Mutational analysis of a minibinder designed against a bacterial anti-sigma factor antagonist

The target was a bacterial anti-sigma factor antagonist.

Target sequence: MNFDVTEERGVILIILNGEMVGGPDATALSEKLHDLITDNKKKIMLDMSEVRWMNSSGLGILIGALNTIRKADGNLKLFGLTDKPRHLLKITQLDKVFDICQTKEEAIDQFV

Starting binder sequence: SDYKELAKEAIEEFLEKAKKNGYSEEEIEELREIFDESVKPVEDYLSDDFVKFLRSFLEFLYSPMLKDKENIKEFIKKFFKALAELEKEEQ

All structures and outcomes reported here come from computed predictions of the interface, not from measurement.

Round 1. F60L, in binder helix 3, made the design far superior to the starting sequence in predicted binding. Phe60 had rested against target Val97 alone, whereas Leu60 reached target Ile63, Leu66 and Val97. The smaller, branched side chain probably fitted this aliphatic patch better than a flat ring. Elsewhere, binder Phe75 gained contact with target Val97 and binder Glu90 formed hydrogen bonds to target Ser56, while binder Leu83 and Leu86 lost target Ser56 and Asn55, respectively. This design became the current lead.

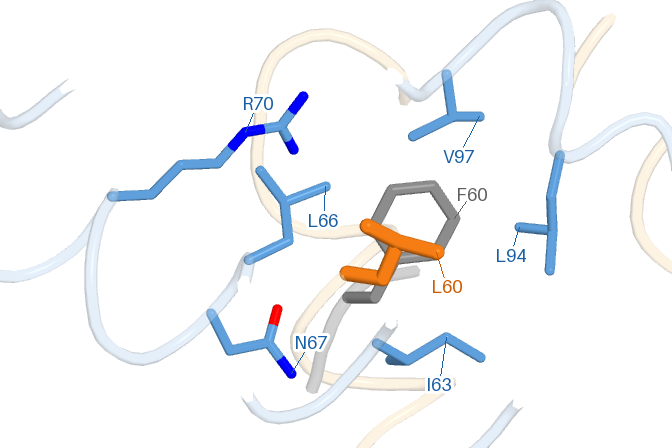
F60L near target Ile63, Leu66 and Val97, with the old side chain in gray, the new one in orange and target residues in blue. Only one of the repeated predictions is pictured each time, with dashes for its possible hydrogen bonds; the description keeps to bonds found in a majority of the models.

Round 2. Relative to the current lead, A82G in helix 4 made the modelled interaction stronger. Ala82 had sat against target Ile91 and Thr92, which Gly82 only grazed, so the local contacts did not explain the gain. Removing the methyl group may have let the binder settle differently: its Tyr45 gained packing and a hydrogen bond with target Ser56, its Glu87 lost a hydrogen bond to that serine, and its Glu85 met target Ile91. The mutation was carried forward.

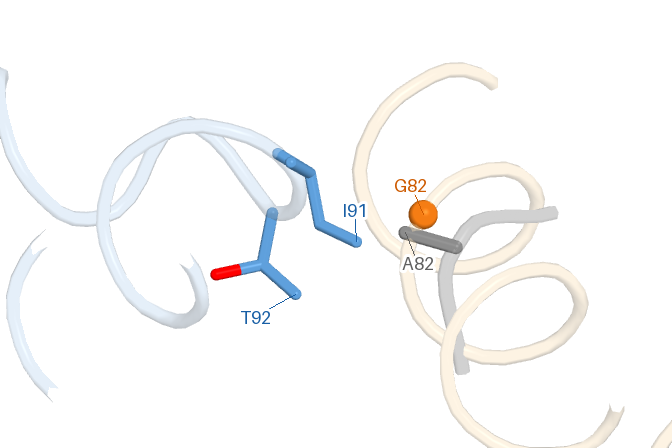
A82G beside target Ile91 and Thr92.

Round 3. F53L in helix 3 was combined with F79V in helix 4, and the predicted consequence for complex formation was a loss. Leu53 kept the contacts of Phe53 with target Leu59 and Gly60 and added target Ser56. Phe79 had spanned target Ile63, Thr92 and Leu94, but Val79 only brushed Thr92. Binder Tyr45 also lost its hold on target Ser56. Valine was plausibly too short to cover the largely nonpolar surface under the ring, although the two mutations were not separated. Neither was kept.

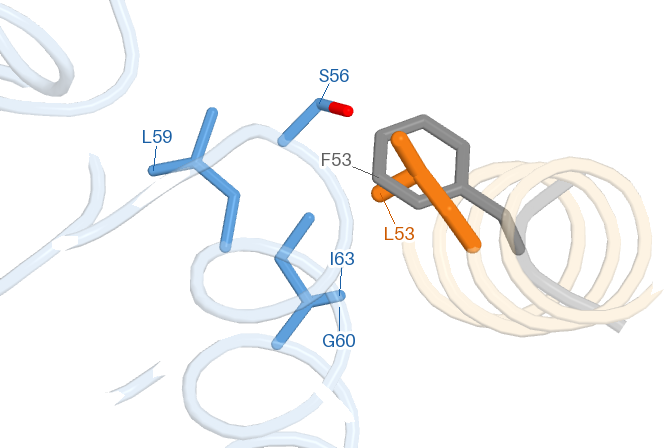
F53L with target Ser56, Leu59, Gly60 and Ile63.

Round 4. With F79Y and E90Q in place in helix 4, predicted binding fell. Tyr79 retained target Thr92 and Leu94 but lost Ile63. Gln90 gave up the hydrogen bond from Glu90 to the backbone of target Ser56, bonded instead to the backbone of target Met54, and lay against target Trp53 and Asn55. Binder Phe53 lost target Leu59, and binder Glu85 and Leu86 both lost target Ile91. The tyrosine hydroxyl may have suited its nonpolar surroundings poorly, but the change at binder position 90 could also have been responsible. The current lead was unchanged.

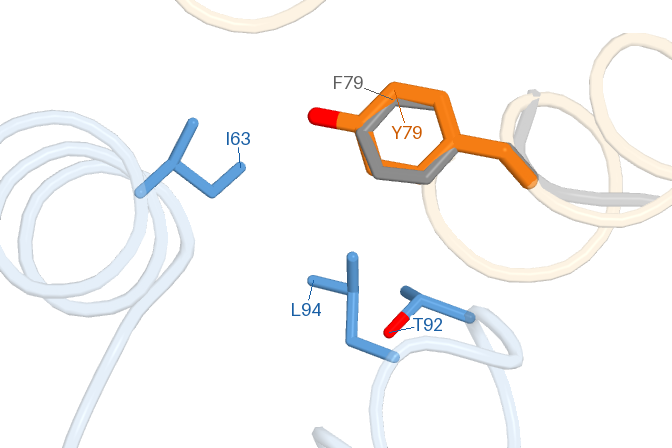
F79Y with target Ile63, Thr92 and Leu94.

Round 5. P64I in helix 3 and L86I in helix 4 together gave a binder predicted to be superior to the current lead. Pro64 had made no lasting contact, whereas Ile64 lay against target Arg70 and Val97, and neighboring binder Ser63 gained a hydrogen bond to that arginine. Ile86 touched target Leu88 and Ile91 just as Leu86 had, although binder Glu85 lost Ile91. The new contacts suggested that Ile64 extended the nonpolar surface around binder Leu60, but this round did not isolate its effect. Both mutations were carried forward.

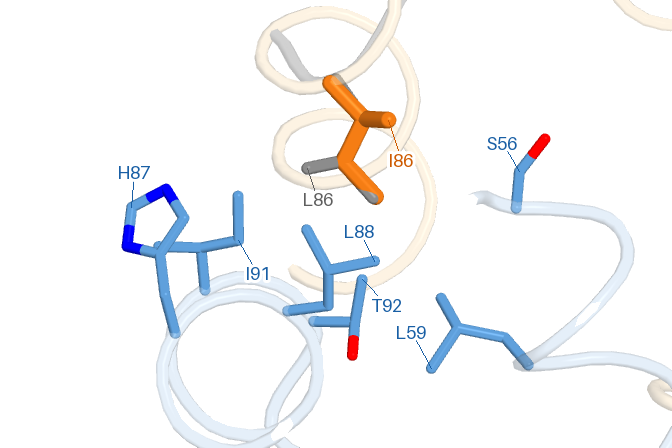
L86I near target His87, Leu88, Ile91 and Thr92.

Round 6. Compared with the current lead, D36K in helix 2 plus F75R in helix 4 made the computed interaction much weaker. Binder position 36 had no persistent target contact with either side chain. Phe75 had lain against target Gln93 and Val97, while Arg75 only skimmed these residues and target Lys96. Binder Ile64 also lost target Arg70. The contacts pointed toward position 75, though this round alone could not exclude an effect of the charge reversal at position 36. The pair was discarded.

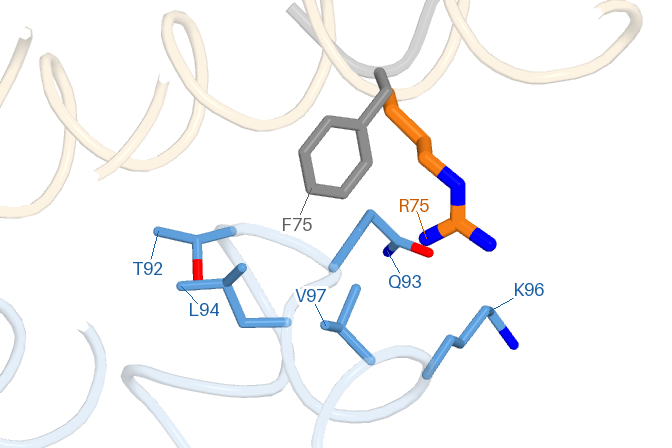
F75R near target Gln93, Lys96 and Val97.

Round 7. F75R was next made alone, and the result was a large predicted loss in complex formation. Arg75 again replaced the ring's packing with glancing contacts to target Gln93, Lys96 and Val97. Binder Ile64 lost target Val97, while binder Ser56 picked up target Ile63. This mutation was therefore sufficient for a large penalty, probably because it removed hydrophobic cover from target Val97 and placed a positive charge near target Lys96. The current lead kept Phe75.

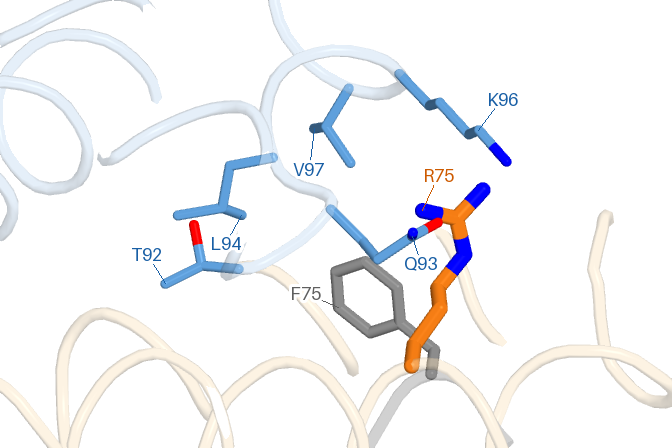
F75R with target Thr92, Gln93, Leu94, Lys96 and Val97.

Round 8. With S56N in helix 3 and F75R in helix 4, modelled binding fell sharply. Binder Asn56 preserved the backbone hydrogen bond that the serine had made to target Asn67. Arg75 once more made only marginal contact where Phe75 had fitted against target Gln93 and Val97. The outcome resembled that of F75R alone, so S56N offered no evident rescue, and neither mutation was retained.

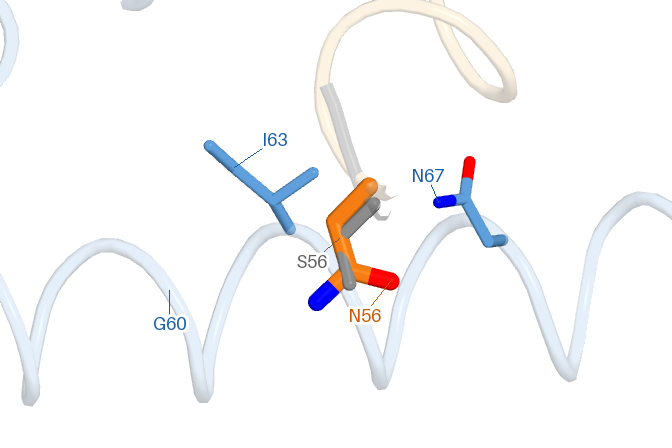
S56N with target Gly60, Ile63 and Asn67.

Round 9. In terms of expected binding, I86F in helix 4 left the design about on par with the current lead. Ile86 had contacted target Leu88 and Ile91. The larger Phe86 kept Leu88, lost Ile91 and reached target Asn55, Lys84 and His87. Binder Leu46 and Leu83 gained target Ser56, and binder Phe79 gained target Leu59. However, the salt bridge from binder Glu89 to target Lys84 disappeared, as did the contact of binder Ile64 with target Arg70. Gains and losses apparently cancelled, and Ile86 was kept.

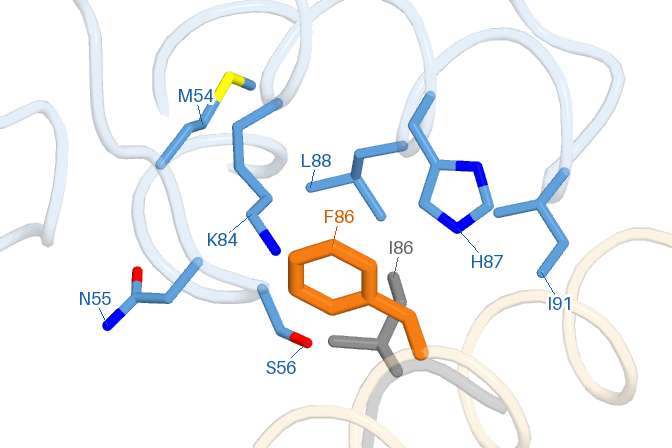
I86F among target Asn55, Lys84, His87, Leu88 and Ile91.

Round 10. Relative to the current lead, I64K in helix 3 weakened the predicted interaction. Ile64 had leaned on target Arg70 and Val97, but Lys64 found no stable partner. Binder Ser63 lost its hydrogen bond to target Arg70, and binder Leu60 lost target Leu66. A flexible, positively charged side chain was probably a poor substitute for a compact hydrophobic one, particularly beside an arginine. The mutation was dropped.

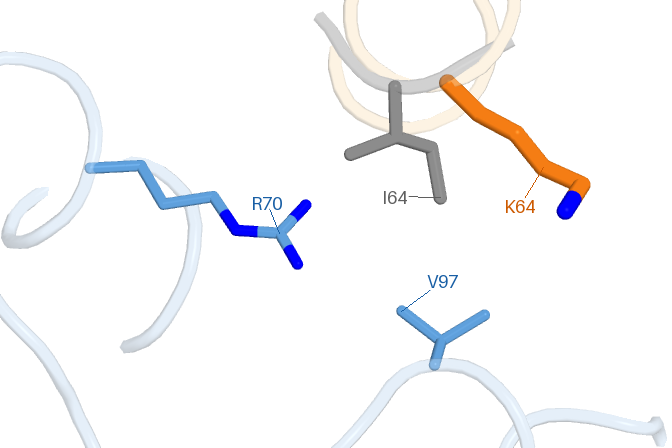
I64K beside target Arg70 and Val97.

Round 11. For F79T in helix 4, the computed effect on complex formation was a loss. Thr79 formed a hydrogen bond to the backbone of target Thr92 but gave up the ring's packing against target Ile63, Thr92 and Leu94. Binder Asp49, Ser56 and Phe57 gained contacts with target Ser57, Ile63 and Leu94, respectively. These additions and the new polar bond apparently could not replace the burial of a large nonpolar side chain. Phe79 remained in the current lead.

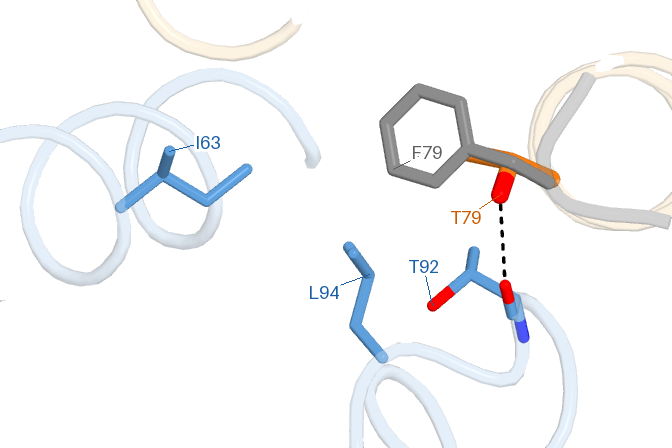
F79T with target Ile63, Thr92 and Leu94.

Round 12. With F79Q at the same site, predicted binding dropped steeply. Gln79 still reached target Thr92 and Leu94 but, like valine, tyrosine and threonine before it, missed target Ile63. Binder Leu60 lost target Leu66, and binder Ile64 lost target Arg70. Placing an amide against nonpolar surface without a hydrogen bond to the target may have been costly, and the looser packing of helix 3 may have added to the penalty. The mutation was not kept.

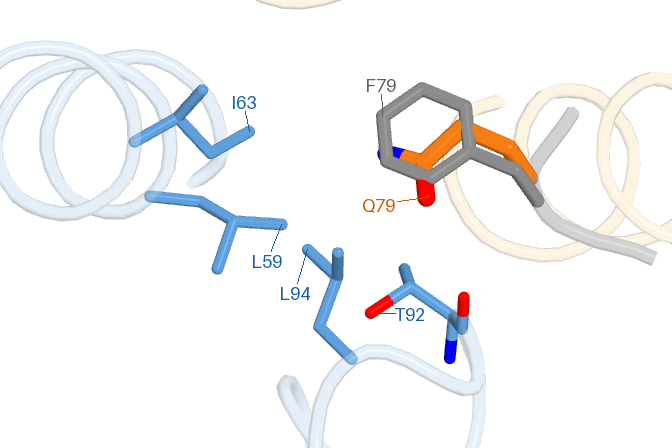
F79Q with target Leu59, Ile63, Thr92 and Leu94.

Round 13. F50L and S56L, both in helix 3, gave a binder predicted to be roughly equal to the current lead. Phe50 had made no consistent contact, and Leu50 only grazed target Ser56. Binder Leu56 maintained the backbone hydrogen bond to target Asn67 and added contact with target Gly60, while binder Phe79 lost target Leu94. The added nonpolar contact seemed to bring no net benefit, and the current lead stood.

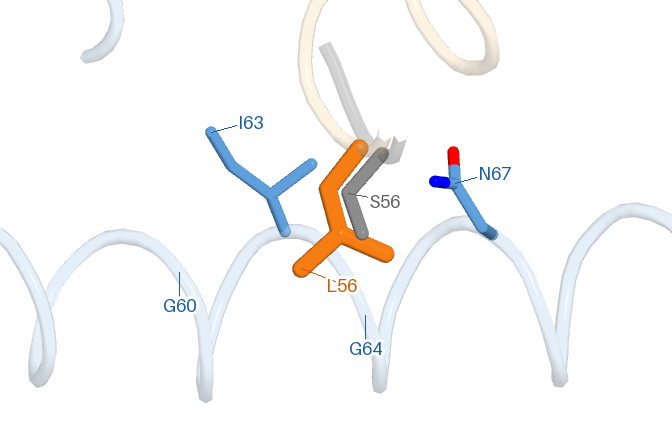
S56L near target Gly60, Ile63, Gly64 and Asn67.

Round 14. S56N on its own made the modelled interaction neither appreciably stronger nor weaker than that of the current lead. Binder Asn56 kept the hydrogen bond to target Asn67, and no other contact changed. That bond used the binder's backbone, which probably explained why serine, asparagine and leucine were all tolerated. The serine was retained.

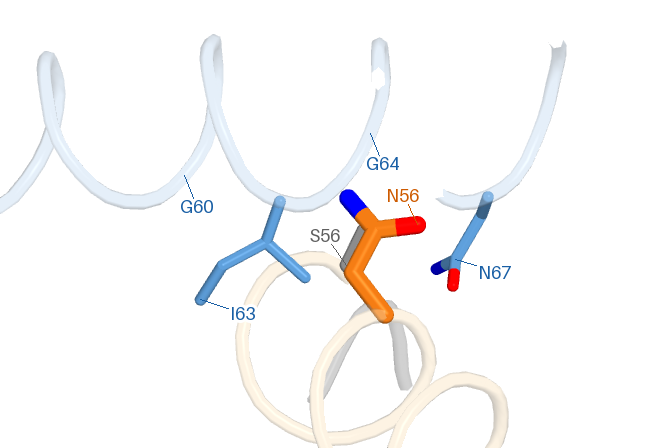
S56N near target Gly60, Ile63, Gly64 and Asn67.

Round 15. I64L in helix 3 led to a predicted loss in complex formation. Leu64 made only faint contact with target Arg70 and Val97, both of which Ile64 had engaged, and binder Ser63 lost its hydrogen bond to the arginine. Since leucine matches isoleucine in size and is similarly hydrophobic, shape appeared to matter here. Branching next to the backbone, which both leucine and lysine lack, may have held Ile64 against the target. The mutation was discarded.

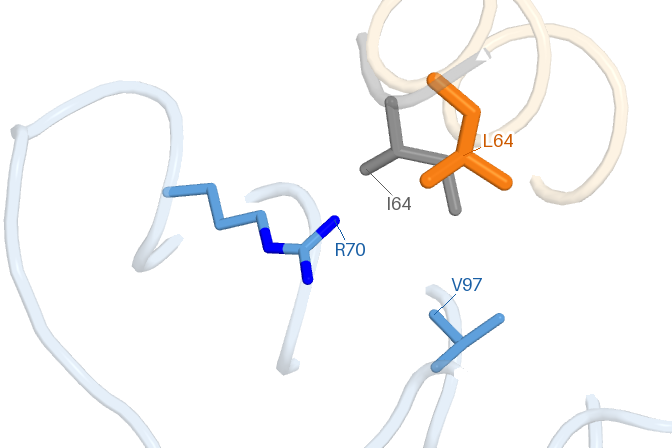
I64L beside target Arg70 and Val97.

Round 16. With E59A and L60I in helix 3, computed binding fell substantially. Glu59 had lain against target Asn67 and formed a salt bridge with target Lys71, whereas Ala59 lost the bridge and scarcely reached Asn67. Ile60 kept target Leu66 and Val97 but lacked the contact with target Ile63 and the backbone hydrogen bond to target Asn67 that Leu60 had made. Binder Ser63 and Ile64 also lost target Arg70 and Val97, respectively. The missing charge pair, the altered branching or both could have caused the decline. Neither mutation was kept.

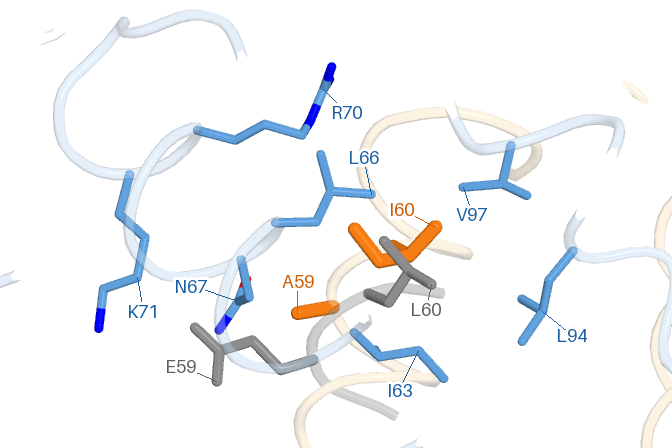
E59A and L60I near target Ile63, Leu66, Asn67, Lys71 and Val97.

The best design overall came from round 5 and carried F60L, P64I, A82G and L86I. Its predicted binding was far better than that of the starting design, and its interface was modelled with confidence.

Final binder sequence: SDYKELAKEAIEEFLEKAKKNGYSEEEIEELREIFDESVKPVEDYLSDDFVKFLRSFLELLYSIMLKDKENIKEFIKKFFKGLAEIEKEEQ

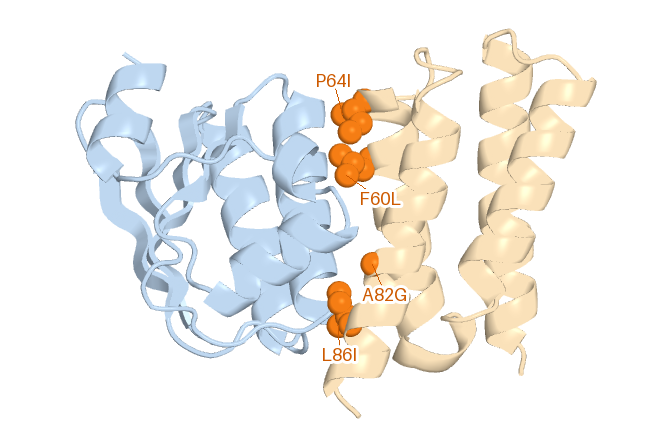
The final complex, with the target in pale blue, the binder in pale orange and the side chains that differ from the start as orange spheres.

Overall, the predictions favored a binder whose helices 3 and 4 covered target Ile63, Leu66, Leu94 and Val97 with closely fitting nonpolar side chains. Single mutations supported leucine over phenylalanine at binder position 60, isoleucine over leucine or lysine at 64, and phenylalanine at both 75 and 79. Glycine was preferred to alanine at binder position 82, facing target Ile91 and Thr92. Binder Phe53 covered target Leu59 and Gly60, position 86 accepted isoleucine or phenylalanine against target Leu88, and binder position 56 tolerated different side chains while keeping its backbone hydrogen bond.

Around this core, the favored design paired binder Glu59 with target Lys71, binder Ser63 with target Arg70, and binder Glu89 with target Lys84 and His87, although none of these polar contacts was tested in isolation. The predictions argued against positive charge at binder positions 64 and 75, which lay near basic target residues, against smaller or polar replacements for binder Phe79, and against the combination of E59A and L60I.